The binder covered a stretch of helices and loops on a TF-B3 domain-containing protein from Acer, with a few strand residues along one edge. That surface mixed exposed hydrophobic side chains with charged groups and open backbone. No binder here was ever made or assayed, so all structures and outcomes are computed predictions.

Target sequence: MSSWRDRMKKDELYAAMTLASFRLCVPRGRGTEDDDDLPPETRNFIESTLNGTCIASVMEKVLCKSDIDRNQNRLSFGVNKVKNEFLKTPEEVEKVETGLEVTVVQPCLEITPNVELRKRSKNDGRYSEFVLTGNWSEIVQNENNGLQKNKLVRLWSFRMGTDLCFALVKP

Starting binder, a 68-residue helical miniprotein: SEKEKYLKASKILLRMADRVEDKKIKKEAKKELKEKRKELKKGIKKSRDYFGENLRDILIKIILNMPN

Computed backbone of the complex, before any changes:
Amino acid sequence: MSSWRDRMKKDELYAAMTLASFRLCVPRGRGTEDDDDLPPETRNFIESTLNGTCIASVMEKVLCKSDIDRNQNRLSFGVNKVKNEFLKTPEEVEKVETGLEVTVVQPCLEITPNVELRKRSKNDGRYSEFVLTGNWSEIVQNENNGLQKNKLVRLWSFRMGTDLCFALVKP
Amino acid sequence: SEKEKYLKASKILLRMADRVEDKKIKKEAKKELKEKRKELKKGIKKSRDYFGENLRDILIKIILNMPN
């Protein structure tokens, strides 16, 4: 519907546009980037095979029935559950309203393109969530991933060049 | 100056954060902004893009959590 820009005063837009020009990631806590359990094999694949950068933990979730339901075709998580912000530009913030194409590294280390990241509002705008849809169903249907109801998963973000990507892992 | 630019931007972000309904996110965003403003006022040395990049990430968090 309306973009985030339509909800802003003029000085707010000026501040936002001033800040939008900065690079995609800062090495925060260099040497202590993340103590979370990113499997070393997955980190090596991202860094060495994909030349990925800006690796950060996003969220963890115990998969519900709906996450693995082929007909619903989505993994959902609350915007307020995001540990590290993975959207870095106002353009990306706008694109998630209609669908931002991302690539996902599966638990088995296969690459799934054309996963779609969307942000949707619930409860009359009081609650927002991200969903991964599109080729999400391929990730769920891939037997090598072992994704099932009640399984704990963790989501990580990274960049291939400027492109936003995710990795899904089983701790 | 760069300092004045970031102090002005962060003050505007504090006002924007007040529109976030989620109490935890609002509190965290305001805390981070106040910390960055304190560092700016004290003249603490940081890498070249430190303040810009941190304020940008806070901005994105606020925008994503504002009511529609």

Each candidate was built on the current lead, initially this starting design. Mutations always refer to the binder.

## Candidate 1

With D22R, R56Y, L59I and L64A, the binder likely ranked far below the current lead. Its Arg56 had hydrogen-bonded to the backbone of target Phe22, Arg23 and Lys88, a reach tyrosine could hardly copy. Binder Asp22 had bonded to target Asn80, while the two leucines had covered hydrophobic spots, including target Leu19 and Leu87. No reliable pose emerged, and the blame could not be divided.

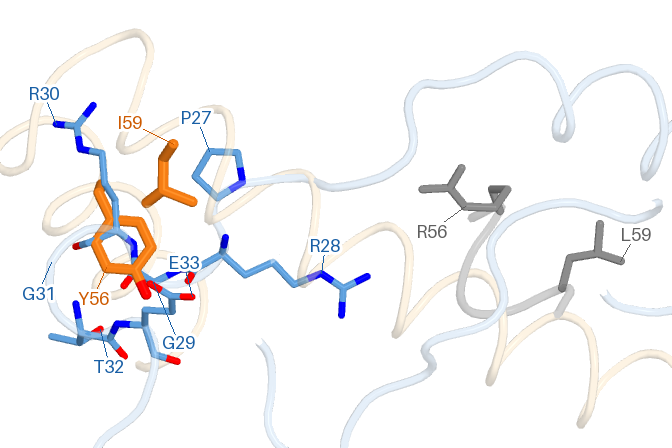
R56Y and L59I overlaid on the earlier pose near target Pro27 to Glu33, with old side chains gray, new ones orange and target residues blue. Only one of the repeated predictions is pictured each time, with dashes for its possible hydrogen bonds; the discussion ignores those that don't recur across predictions.

## Candidate 2

Per the model, binding after M16L and I25A moved downward. Binder Met16 had rested against target Met8 and Glu12, and Ile25 against target Asn80. Leucine kept much of the bulk, whereas alanine gave up most of it, but the placement was too uncertain to show which mattered.

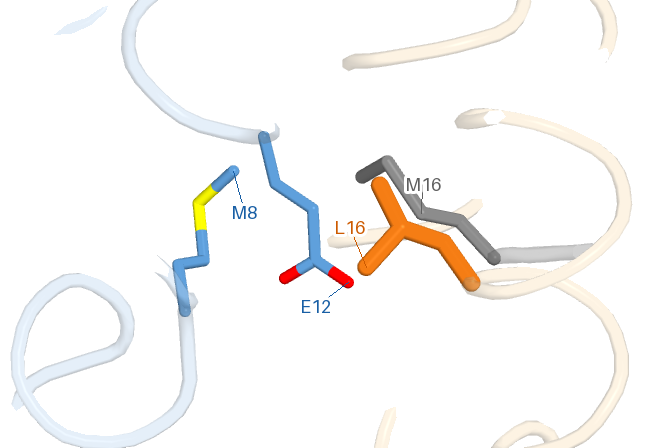
M16L beside target Met8 and Glu12.

## Candidate 3

Predicted affinity following N54Y and N68Y was about level with the current lead's, which stayed in place. Binder position 54 lost its hydrogen bond to target Arg28. Position 68 traded a bond to target Ser121 for one to Ser2, and lay against Ser2 and Arg7. Elsewhere, binder Asp49 gained a salt bridge to target Arg23, so gains and losses may have cancelled.

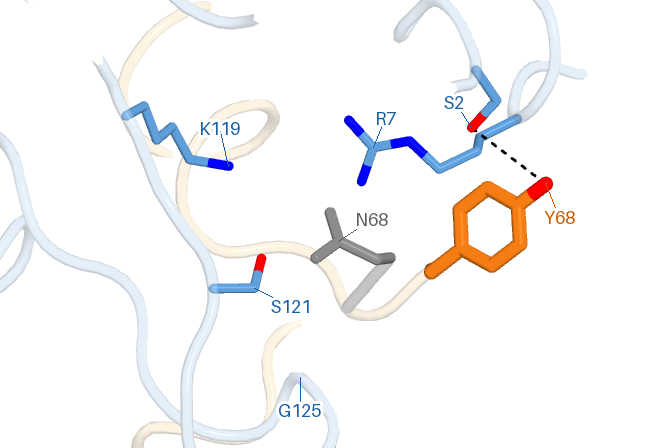
N68Y with target Ser2, Arg7 and Ser121.

## Candidate 4

I25N and I60V made modelled binding much weaker. Binder Ile60 had sat against target Glu85, Leu87 and Val93, and valine, a carbon shorter, may have underfilled that space. Asparagine also put a polar group where Ile25 had met target Asn80. Neither explanation could be checked without a dependable pose.

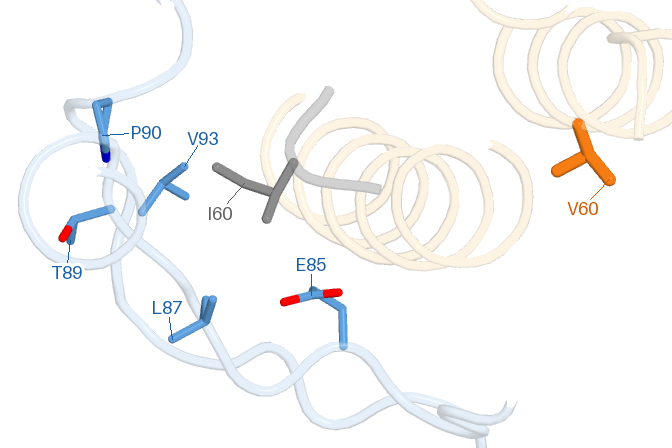
I60V overlaid on the earlier pose, near target Glu85, Leu87 and Val93.

## Candidate 5

With E53K and R56P, the binder likely fell below the current lead. Lysine reversed the charge that had paired binder Glu53 with target Arg23. Proline removed Arg56's hydrogen bonds to the target backbone and probably strained the binder's third helix. The model could not settle on a binding mode.

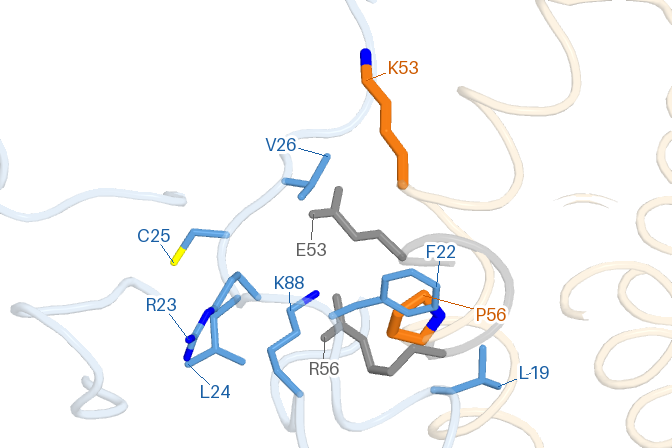
R56P and E53K near target Phe22, Arg23 and Lys88.

## Candidate 6

The model had binding dropping steeply after A9T, R19Y, N65D and N68K. Binder Arg19 had formed a salt bridge with target Glu12 and a hydrogen bond to the Arg7 backbone, making its loss a plausible cause. Binder Ala9 and Asn65 had only grazed the target, and Asn68 had bonded to target Ser121. The new arrangement remained unresolved.

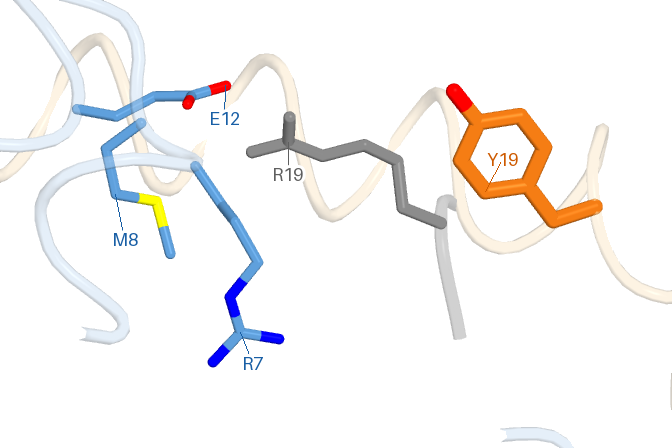
R19Y overlaid on the earlier pose, beside target Arg7, Met8 and Glu12.

## Candidate 7

Computed affinity decreased following R19E and I63V, and no trustworthy pose was found. Glutamate at binder position 19 would have faced target Glu12 with a like charge, probably turning attraction into repulsion. Valine also offered less hydrophobic surface where binder Ile63 had met target Trp4.

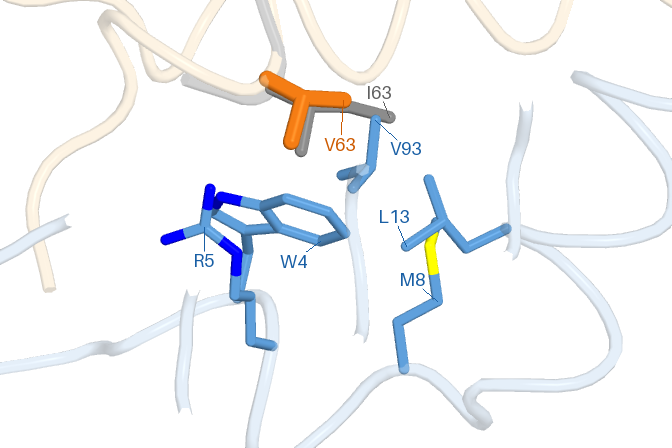
I63V near target Trp4, Met8 and Val93.

## Candidate 8

R15L and N54D weakened predicted binding. Binder Arg15 had formed salt bridges with target Asp11 and Glu12, despite the nearby positive charge of target Lys9, and leucine could not replace them. Aspartate at 54 might in principle have suited target Arg28, so losing the arginine seemed the likelier problem, although the pose was uncertain.

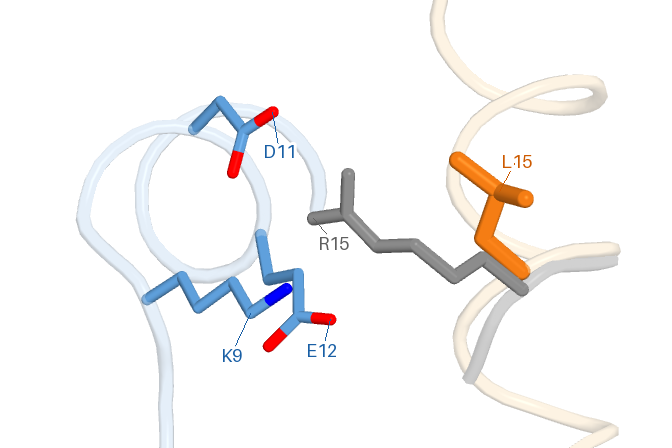
R15L beside target Lys9, Asp11 and Glu12.

## Candidate 9

With Y6F and D49E, the binder likely ranked above the current lead, and both mutations were carried forward. Binder Phe6 lay against target Phe22 as tyrosine had, while Glu49 made less contact with that ring than aspartate. Elsewhere, binder Glu53 gained a hydrogen bond to the backbone of target Val26, and Ile60 reached target Lys88. The local contacts did not explain the gain, which may have reflected a small reseating of the binder.

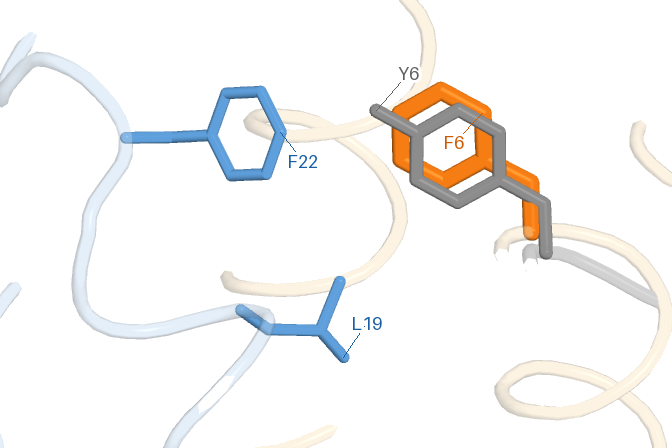
Y6F next to target Leu19 and Phe22.

## Candidate 10

Per the model, binding after M16N and E53K moved sharply downward, leaving no credible pose. Asparagine put a short polar group where binder Met16 had covered target Met8 and Glu12. Binder Glu53 had nestled against target Arg23, Cys25 and Val26, and lysine there may again have been repelled by the arginine.

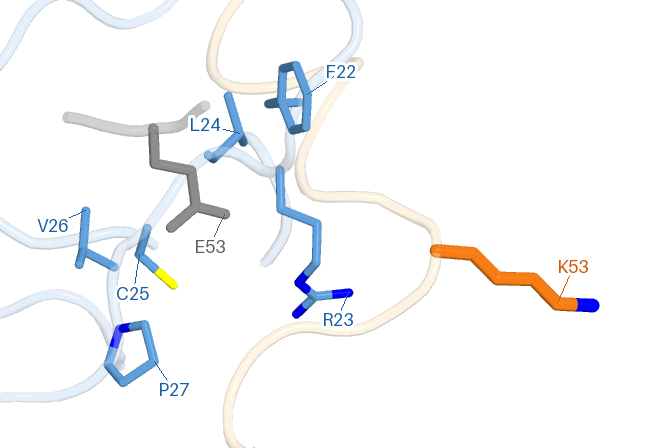
E53K overlaid on the earlier pose, along target Phe22 to Pro27.

## Candidate 11

Expected affinity following L55V and N68Y decreased greatly, and the binder's position became unclear. Its Leu55 had touched target Leu19, and valine is both shorter and less comfortable in a helix. N68Y again displaced the asparagine bonded to target Ser121, but it had been tolerated in candidate 3. That pointed toward L55V, though the backgrounds differed.

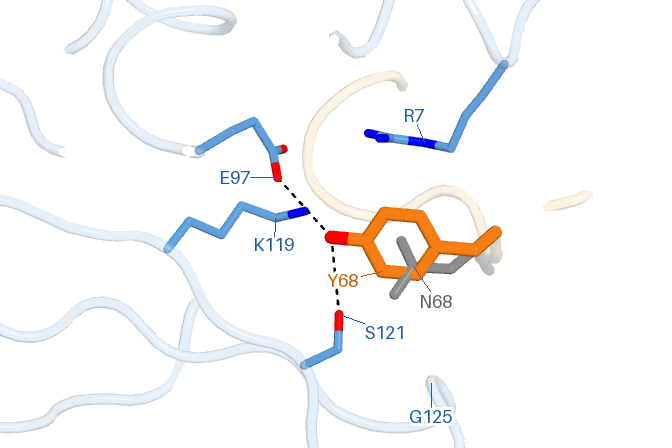
N68Y near target Arg7, Lys119 and Ser121.

## Candidate 12

E53Q and N65Y made predicted binding stronger, and this pair entered the current lead. Binder Gln53 hydrogen-bonded to the backbone of target Arg23 instead of Val26; unlike glutamate, its amide can donate to a carbonyl. Where Asn65 had only brushed the surface, Tyr65 lay on target Val79 and bonded to the Asn80 backbone.

Binder Leu13 also reached target Leu19, and Glu49 engaged target Arg23, while the bonds to target Asn80 from Asp22 and to Ser121 from Asn68 disappeared. Either mutation could have driven the net gain.

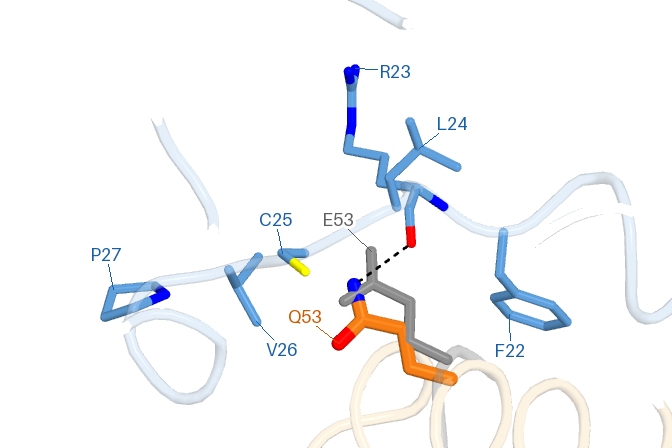
E53Q along target Phe22 to Pro27.

## Candidate 13

With K46F, Q53E, L59H and L64N, the binder likely ranked well beneath the current lead. Its Leu59 had covered target Ala16 and Leu19, and Leu64 had met target Leu87, Val93 and Lys119. Polar replacements probably suited these greasy spots poorly, though no firm pose showed it. Q53E also took away the amide bonded to the target backbone, while binder Lys46 had had no consistent contact.

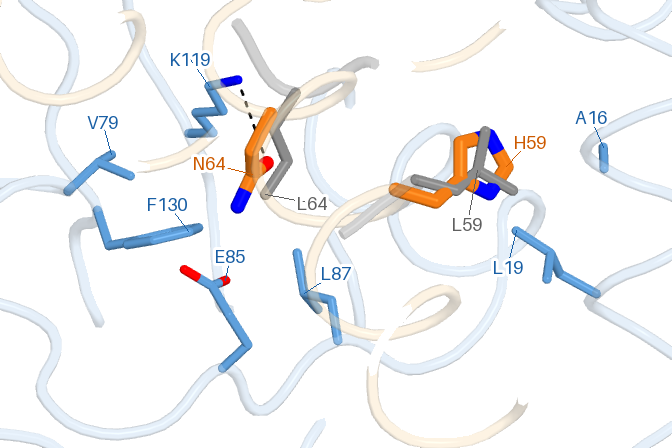
L64N and L59H with target Ala16, Leu19, Leu87 and Lys119.

## Candidate 14

Modelled binding fell a long way after F6L, R19D, R56M and N68D. Aspartate at binder position 19 risked repelling target Glu12. Methionine could mimic Arg56's long stem, but not its hydrogen bonds to the backbone of target Phe22, Arg23 and Leu24. Binder Phe6 also gave up its ring against target Phe22, whereas Asn68 had had little contact to lose. The complex was too ill-defined to separate these effects.

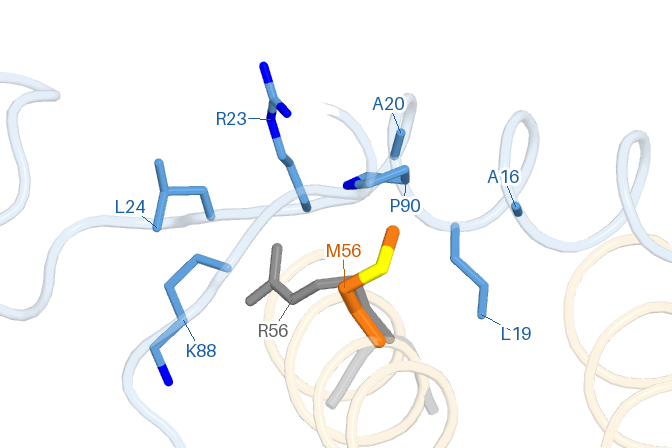
R56M near target Leu19, Arg23, Leu24 and Lys88.

## Candidate 15

Predicted affinity following I12K, G52I, R56W and K61H decreased steeply, with no convincing pose. Binder Gly52 had sat close to target Leu19 and Phe22, so isoleucine and a neighbouring tryptophan may have crowded that loop while sacrificing Arg56's hydrogen bonds. Binder Ile12's fit against target Asp11, Glu12 and Ala15 was also at risk, as was Lys61's contact with target Glu85.

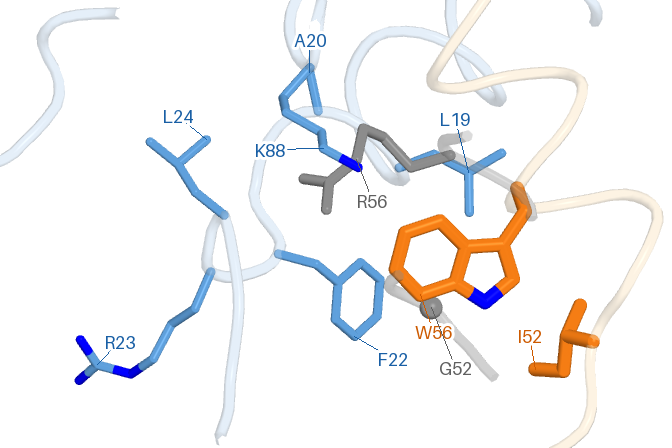
R56W and G52I overlaid on the earlier pose, near target Leu19, Phe22 and Lys88.

## Candidate 16

R48L and I63M made computed binding weaker. Binder Leu48 still touched target Phe22, and Met63 kept target Trp4 and Pro90 while exchanging Val93 for Met8. Elsewhere, binder Ile60 regained target Glu85, but Leu13 lost target Leu19, Arg15 loosened against target Glu12, and Glu49 lost its bond to the target Arg23 backbone. These indirect losses may have mattered more than the local changes.

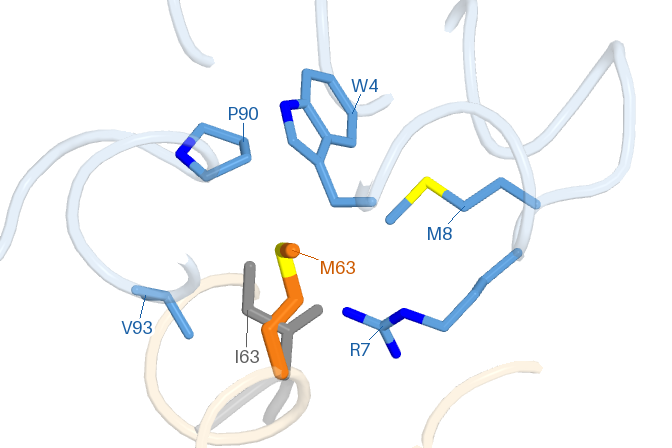
I63M among target Trp4, Met8, Pro90 and Val93.

## Candidate 17

With R48S, E49D, L59M and I63G, the binder likely ranked far behind the current lead and could not be placed reliably. Glycine stripped away the side chain covering target Trp4, Pro90 and Val93, and probably loosened the helix. The shorter residues at 48 and 49 may have fallen short of target Phe22 and Arg23. Methionine at 59 was a milder change, facing target Ala16 and Leu19.

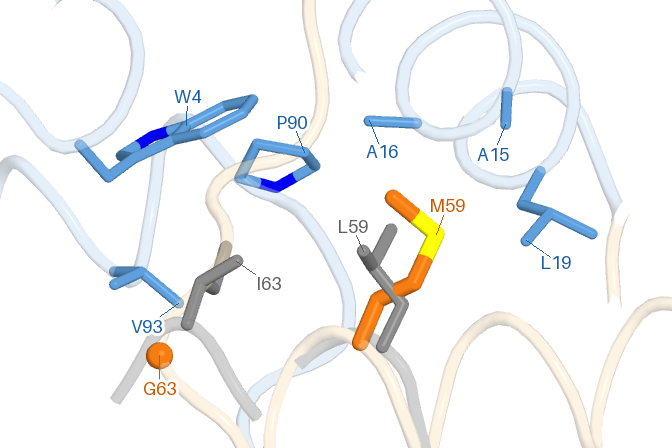
L59M and I63G overlaid on the earlier pose, near target Trp4, Ala16, Leu19 and Val93.

## Candidate 18

Per the model, binding after M16L, L55M, I60L and I63M moved upward, and all four were kept. Binder Leu16 retained target Glu12 but left Met8, as did binder Met66, while Met63 picked up Met8 alongside Trp4 and Pro90. Binder Met55 stayed on target Leu19, and Leu60 covered target Lys88 through Pro90 and Val93, releasing Leu87.

The gain plausibly came from hydrophobic side chains repacking together, with none earning sole credit. M16L and I63M had both appeared in losing candidates, so those results had probably depended on the accompanying mutations or the background.

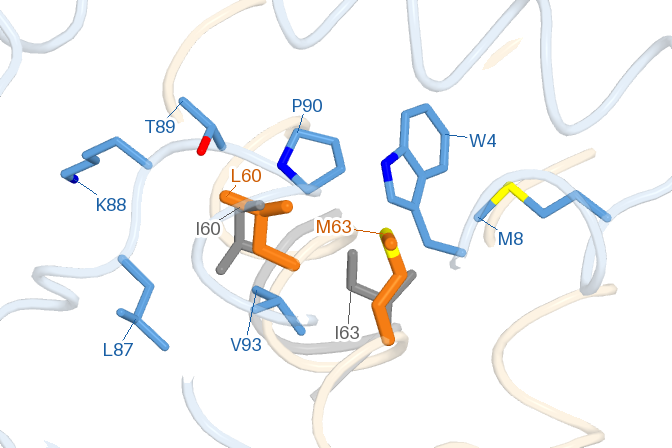
I60L and I63M against target Trp4, Met8, Pro90 and Val93.

## What the predictions favored

Candidate 18 was the best overall, predicted to bind far better than the start and with a confidently modelled interface. It carried Y6F, M16L, D49E, E53Q, L55M, I60L, I63M and N65Y.

Final binder: SEKEKFLKASKILLRLADRVEDKKIKKEAKKELKEKRKELKKGIKKSREYFGQNMRDILLKIMLYMPN

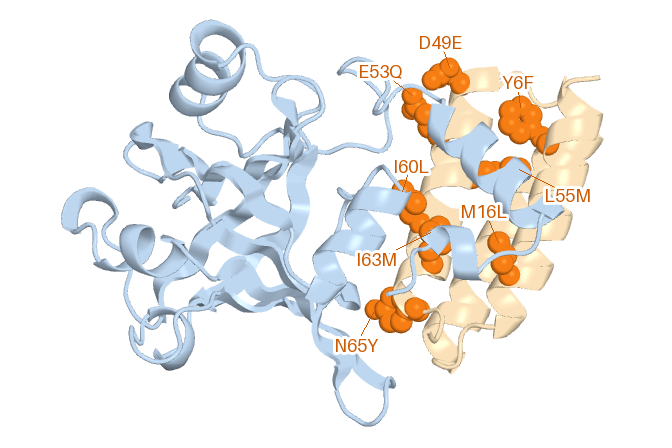
The whole final complex, with the target pale blue, the binder pale orange and side chains changed from the start as orange spheres.

The predictions favored substantial hydrophobic side chains along the binder's third helix: Met55 and Leu59 over target Leu19, Leu60 and Met63 across target Trp4, Met8, Pro90 and Val93, and Leu64 against target Leu87 and Phe130. Aromatic rings lined the edges, with binder Phe6 on target Phe22 and Tyr65 on target Val79.

On the polar side, they favored binder Arg15 and Arg19 facing the target's acidic Asp11 and Glu12, and hydrogen-bond donors, Gln53 and Arg56, addressing the backbone of the target loop from Phe22 to Cys25. Every candidate that replaced one of those arginines lost ground.

Since mutations always came in groups, the warnings remained inferences. The predictions argued against acids at binder position 19, lysine at 53, added bulk at 52, and shorter or polar side chains at 55, 59, 60, 63 and 64.